# Minibinder mutations against a Burkholderiaceae DUF5666 protein

The target was a DUF5666 domain-containing protein from Burkholderiaceae.

Target sequence: MGWQTQSPWRPLAGKGQNLTLGSASVASTAFADNVQAVQISATGNCHVAVGVTPTALTTDMLVKATDNPQLVRVAPGEKIAVIQDGTSTGTLNVIEVTH

Starting binder sequence: SNSSEEDEEALEEALEILDEMAADAVATIKAAGKKKGNKKKEKYALRMLRREKKNFAAVLKEAFKKGKLKDGLELVKAKLKEATPILLDLIKNG

Computed backbone of the complex, before any changes:
Amino acid sequence: MGWQTQSPWRPLAGKGQNLTLGSASVASTAFADNVQAVQISATGNCHVAVGVTPTALTTDMLVKATDNPQLVRVAPGEKIAVIQDGTSTGTLNVIEVTH
Amino acid sequence: SNSSEEDEEALEEALEILDEMAADAVATIKAAGKKKGNKKKEKYALRMLRREKKNFAAVLKEAFKKGKLKDGLELVKAKLKEATPILLDLIKNG
């Protein structure tokens, strides 16, 4: 297994979103009804929040540009939101995954 | 500081408004779950609402820290109003 205790995950073609990092929180579009996880990867340091109408705060989960891509559990109708860490610039890539 | 006591009172009032709006959303979700007879999806929607409420409270506290409590309260009210029909759809589509 390439993953901890779970089956490998497959990024869904065409289901990626790029969120530009900035001083204000920005959110993805809602994930599809059958999605249980997304993979995130960032080119700049940022903070992320998951929710139905999320607002990312600088006290939320830190995602560093040097981190490996991460799997984040989500629920139907949820979105992910992102805000820059400090003045970092770049992009958060979010892609829906399946087994 | 005593100069922040009136500001702290405003934060407490904003948190009370959030609690009241969240309670109204809870009642709405419970009524929908009872009508559909889908307790599993009702409990799931309520769990999601509870998570949203915690995030909203954090947004209010951060806005308060930045001297933007009024703007933060309006944002949270709008987001809660947006979230409620999304959660209701989870019950209907079960």

All structures and binding outcomes described here were computed, and none was measured.

## 1. Y44K

Tyr44, on helix 2 of the starting binder, rested against target Ala75. Replacing it with lysine increased predicted affinity, and this variant became the template, the design on which further mutations were made. Lys44 only grazed target Ala75 and Pro76, while binder Asn55 gained a hydrogen bond to the backbone of target Thr55. A flexible chain may have suited this loop better than a bulky ring.

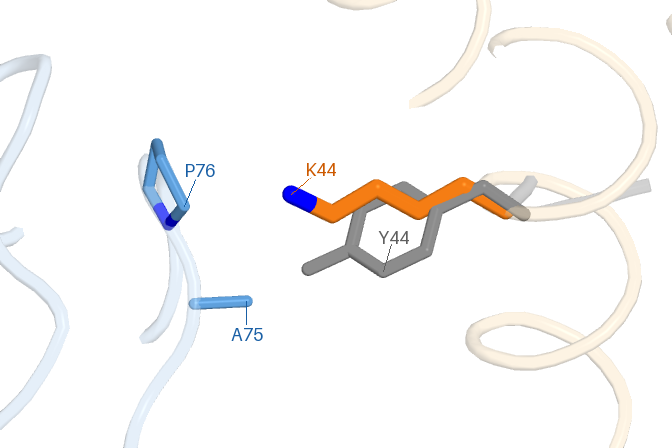
Y44K beside target Ala75 and Pro76, with the old side chain in gray, the new one in orange and target residues in blue. Only one of the repeated predictions is pictured each time, with dashes for its possible hydrogen bonds; a bond that most other predictions lack is treated as absent in the text.

## 2. K79Y

Binder Lys79, on helix 3, lay against target Thr53 and hydrogen-bonded to it through its own backbone. It also bonded to target Thr55 and the backbone of Pro54. Tyrosine was predicted to impair binding severely, and the template was kept. The variant had no reliable bound pose, perhaps because a rigid ring could not follow the target loop as lysine had.

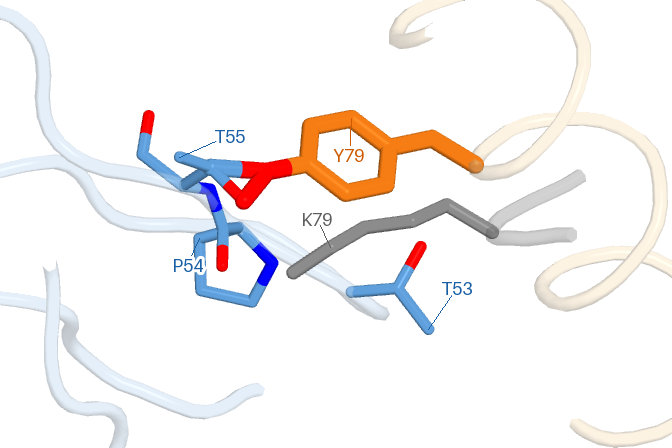
K79Y with target Thr53, Pro54 and Thr55.

## 3. E82T/A83T

On binder helix 3, Glu82 touched target Thr53 and formed a salt bridge with target Lys79, while Ala83 sat against target Val52. The double mutant was a poorer predicted binder and was dropped. Both threonines kept the packing, and binder Thr83 added a hydrogen bond to target Thr53, but the salt bridge was gone. Either the lost charge pair or crowding at position 83 could have been responsible.

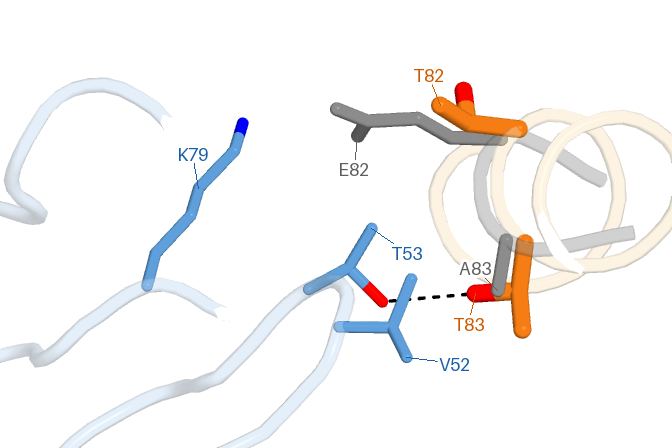
E82T/A83T with target Val52, Thr53 and Lys79.

## 4. D71E

Binder Asp71, on helix 3, had no steady contact with the target. Predicted affinity was essentially unchanged with glutamate, and the template kept Asp71. Glu71 found no lasting partner either, so preserving the charge away from the interface probably altered little.

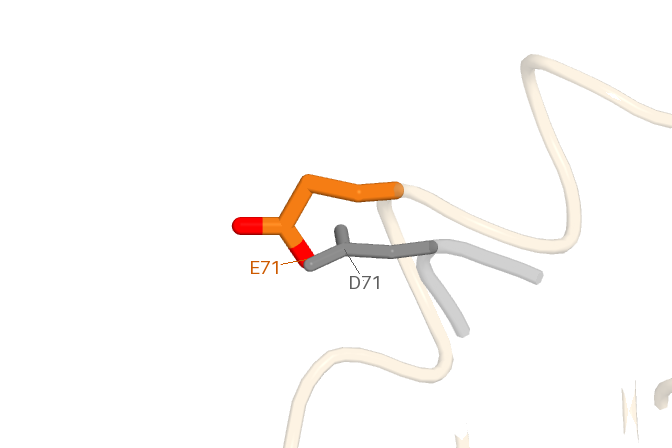
D71E, with no target residue near enough to be drawn.

## 5. M48I

Met48, on binder helix 2, nestled against target Ala75 and Glu78. Isoleucine sharply decreased predicted affinity and was not adopted. The binder could no longer be placed with confidence. Isoleucine is also hydrophobic but is shorter and branches near the backbone, which suggested that the site needed methionine's reach and flexibility.

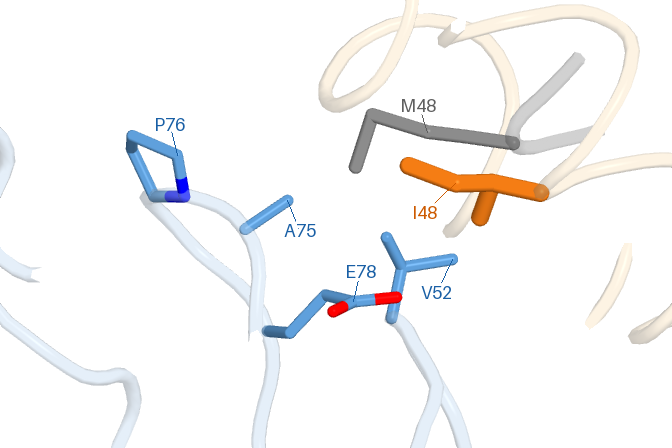
M48I with target Val52, Ala75, Pro76 and Glu78.

## 6. A83Q

The methyl group of binder Ala83 met target Val52. With glutamine there, the variant was a much poorer predicted binder, so alanine stayed. No dependable complex emerged. Helix 3 probably approached the target too closely at this point to accommodate a long polar side chain.

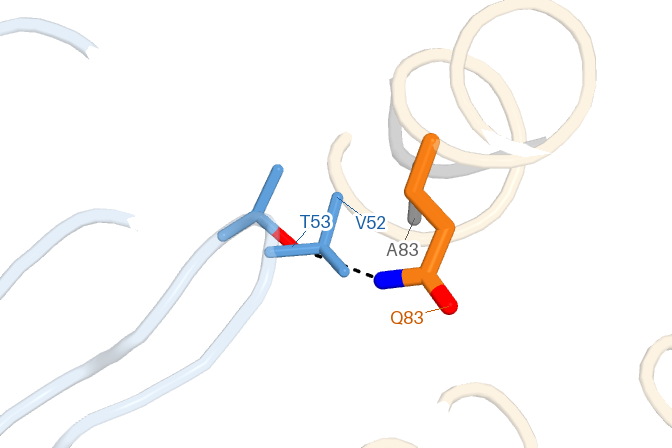
A83Q with target Val52 and Thr53.

## 7. M48L/K79N

Binder Met48 contacted target Ala75 and Glu78, and binder Lys79 bonded to the target loop from Thr53 to Thr55. Together the mutations were predicted to impair binding greatly, and neither was kept. The pose became uncertain. Both replacements shortened a long, flexible side chain and may have fallen short of their partners, although their effects could not be separated.

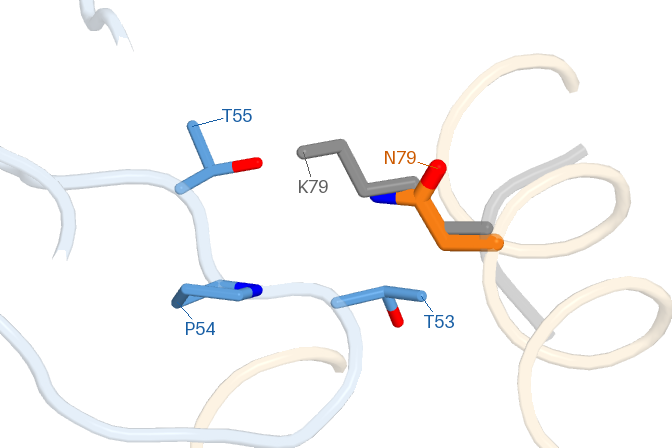
K79N with target Thr53, Pro54 and Thr55.

## 8. N55F

Asn55, on binder helix 2, hydrogen-bonded to the backbone of target Thr55. Predicted affinity decreased with phenylalanine, leaving the template as it was. Phe55 merely brushed target Val50, and binder Glu52 lost its hydrogen bond to the side chain of target Thr53. The ring apparently gave up polar contacts for very little packing.

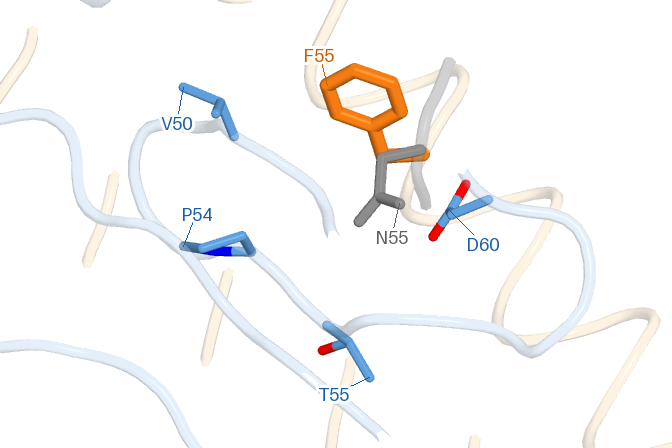
N55F with target Val50, Pro54, Thr55 and Asp60.

## 9. L75F/A83S

On binder helix 3, Leu75 lightly touched target Thr55, and Ala83 lay against target Val52. This variant was a poorer predicted binder and was set aside. Its placement was too uncertain to assign new contacts. A hydroxyl beside the nonpolar valine or extra bulk at binder position 75 might each have contributed.

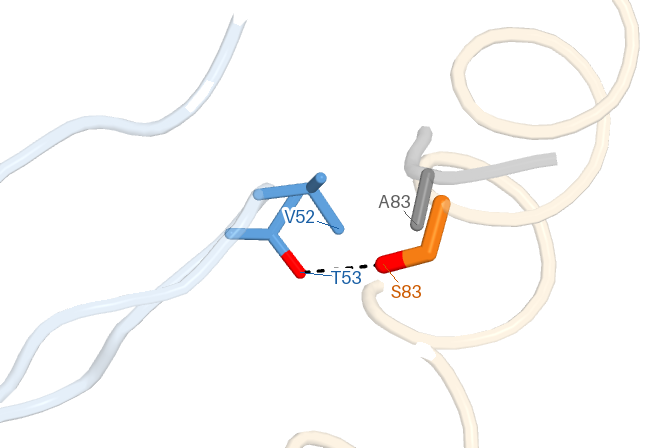
A83S with target Val52 and Thr53.

## 10. E62L

Glu62, on binder helix 2, leaned on target Leu57. The change to leucine was predicted to impair binding and was not carried forward. No reliable pose was obtained. Pairing two leucines looked chemically reasonable, and the contacts did not explain the loss.

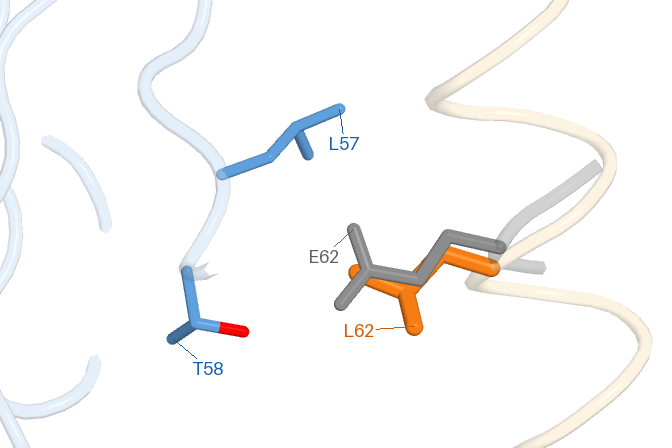
E62L with target Leu57 and Thr58.

## 11. L75F/L87F

Binder Leu75 and Leu87, both on helix 3, made glancing contact with target Thr55 and Val52, respectively. Predicted affinity decreased steeply with the two phenylalanines, and both leucines stayed. The variant lacked a well-defined position on the target. The larger rings may have crowded the interface or disturbed the packing of the binder's own helices.

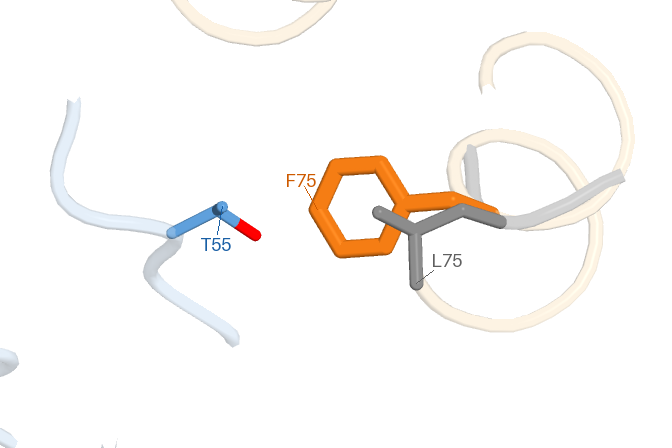
L75F near target Thr55, with the variant superimposed on the template's pose.

## 12. K44M

Binder Lys44 only skimmed target Ala75 and Pro76. Methionine made the variant a better predicted binder, and it became the new template. Met44 settled against target Pro76, although binder Asn55 lost its hydrogen bond to the backbone of target Thr55. Methionine plausibly retained the flexibility that lysine had offered over tyrosine, while presenting an uncharged surface to the proline ring.

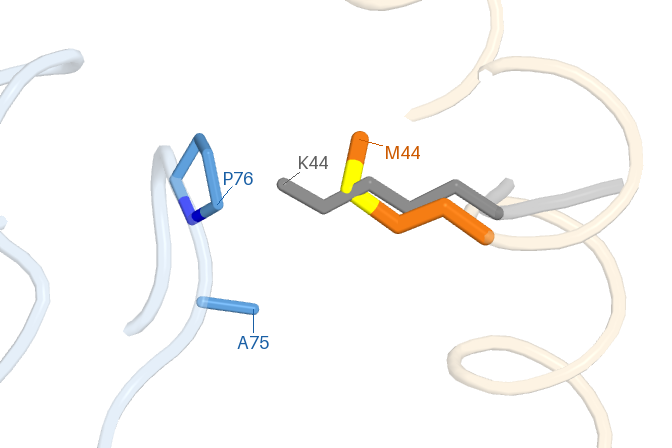
K44M with target Ala75 and Pro76.

## 13. R51P/E52I

On binder helix 2, Arg51 formed a salt bridge with target Glu78. Binder Glu52 lay over target Gly51 and Val52 and hydrogen-bonded to the backbone of Val52 and Thr53, close to the like charge of target Glu78. The pair of mutations was predicted to impair binding severely and was discarded. No trustworthy pose remained. Proline tends to break helices, and neither new side chain could make the old polar contacts, so either mutation might have been enough.

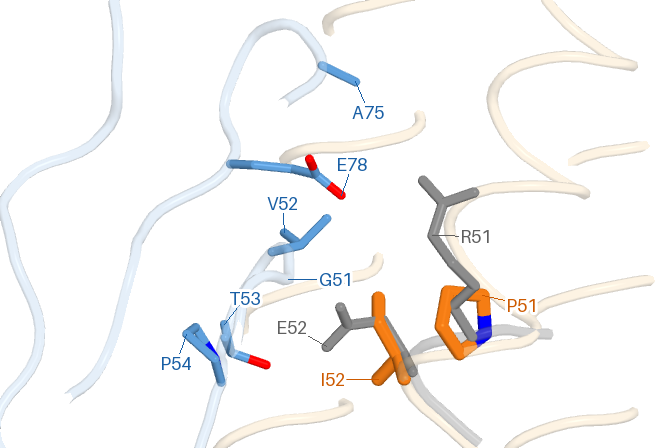
R51P/E52I with target Gly51, Val52, Thr53, Pro54, Ala75 and Glu78.

## 14. E52D/F56Q

Binder Glu52 bonded to the backbone of target Val52 and Thr53 while lying near target Glu78. Phe56, also on binder helix 2, just reached target Thr53. Predicted affinity increased greatly, and the variant became the template.

Asp52 kept the packing and backbone bonds, added a hydrogen bond to the side chain of target Thr53, and no longer sat close to Glu78. Gln56 still made only faint contact with that threonine. Elsewhere on the binder, Met48 and Leu87 closed onto target Val52 and Asn55 regained its backbone bond, while Lys79 lost its bonds to target Pro54 and Thr55. The shorter acid may have eased repulsion and allowed a closer fit, but neither mutation was tested alone.

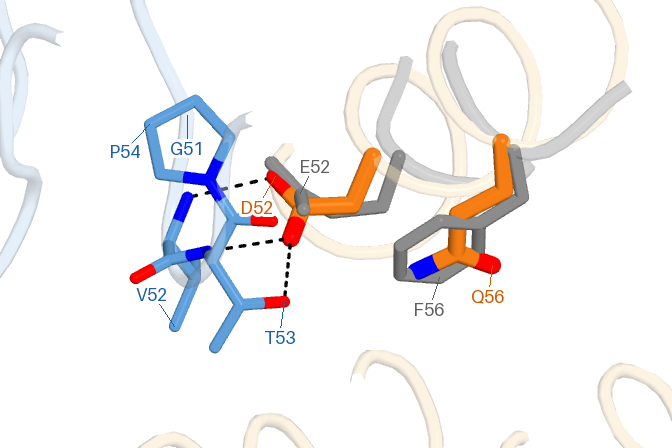
E52D/F56Q with target Gly51, Val52, Thr53 and Pro54.

## 15. D52L/E62H

Binder Asp52 touched target Gly51 and hydrogen-bonded to Val52 and Thr53, while binder Glu62 contacted target Leu57. The variant was a far poorer predicted binder, and the template stood. Leu52 rested on target Val52 and Thr53 without hydrogen bonds, and His62 still met target Leu57. Binder Met48 lost contact with target Val52, although binder Lys79 regained its bond to the target Pro54 backbone. Losing the aspartate's hydrogen bonds was the likelier cause, but a contribution from histidine could not be excluded.

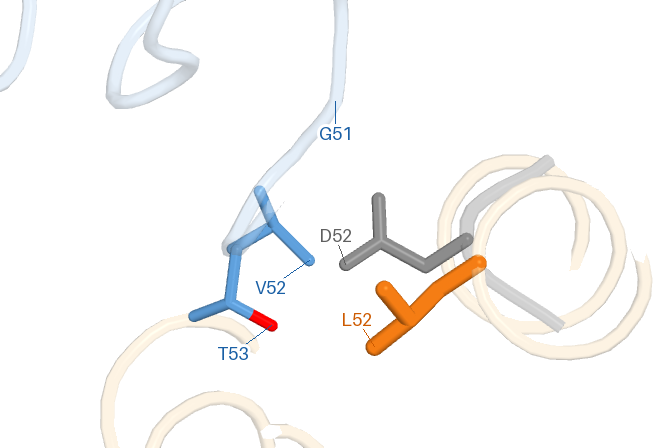
D52L with target Gly51, Val52 and Thr53.

## 16. L75A/K79E

Binder Leu75 grazed target Thr55, and binder Lys79 held target Thr53 through packing and its own backbone hydrogen bond. These mutations decreased predicted affinity and were not kept. Ala75 had no steady target contact, whereas Glu79 preserved the Thr53 contacts and added a hydrogen bond to target Thr55. The contacts did not readily explain the decrease, which could have come from the charge reversal or the loss of leucine's bulk.

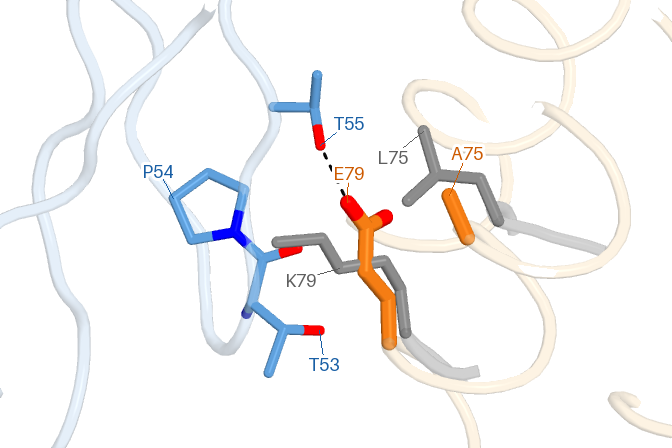
L75A/K79E with target Thr53, Pro54 and Thr55.

## Final design

Variant 14 was the best design overall. It carried Y44M/E52D/F56Q relative to the start and was a far better predicted binder, with a confidently modelled interface.

Final binder sequence: SNSSEEDEEALEEALEILDEMAADAVATIKAAGKKKGNKKKEKMALRMLRRDKKNQAAVLKEAFKKGKLKDGLELVKAKLKEATPILLDLIKNG

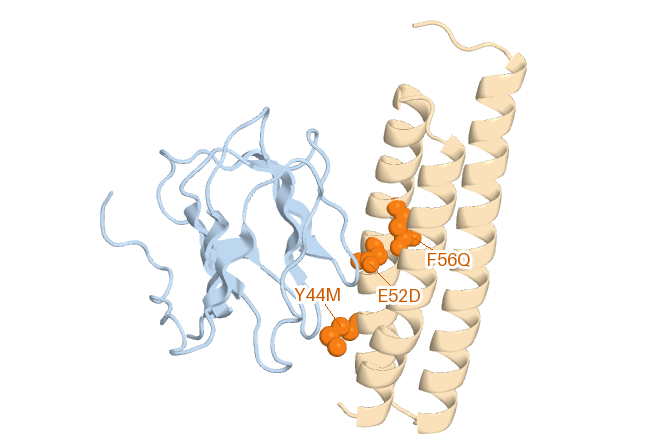
The final complex, with the target in pale blue, the binder in pale orange and side chains that differ from the start as orange spheres.

## What the target wanted from a binder

The predictions favored a binder whose helices 2 and 3 gripped the target loop from Val52 to Leu57. At the center, they favored a short acid at binder position 52, hydrogen-bonded to target Val52 and Thr53 and clear of Glu78, in combination with binder Gln56. Binder Asn55 and Lys79 supplied further hydrogen bonds, and Glu82 paired with the target's Lys79.

Around target Val52, the preferred binder surface was nonpolar: a long, flexible Met48, a small Ala83, and Ile86 and Leu87. Binder Val59 and Glu62 covered target Leu57, although Val59, like Ile86, was never varied. Methionine was the best residue tried at binder position 44, even though it was not among the main contacts in the final complex.

Single mutations in the binder argued against aromatic rings at positions 44, 55 and 79, isoleucine at 48, leucine at 62 and glutamine at 83. With less certainty, since the mutations came in pairs, the predictions also disfavored hydrophobic residues at 52, proline at 51, loss of the acid at 82, and phenylalanine at 75 or 87.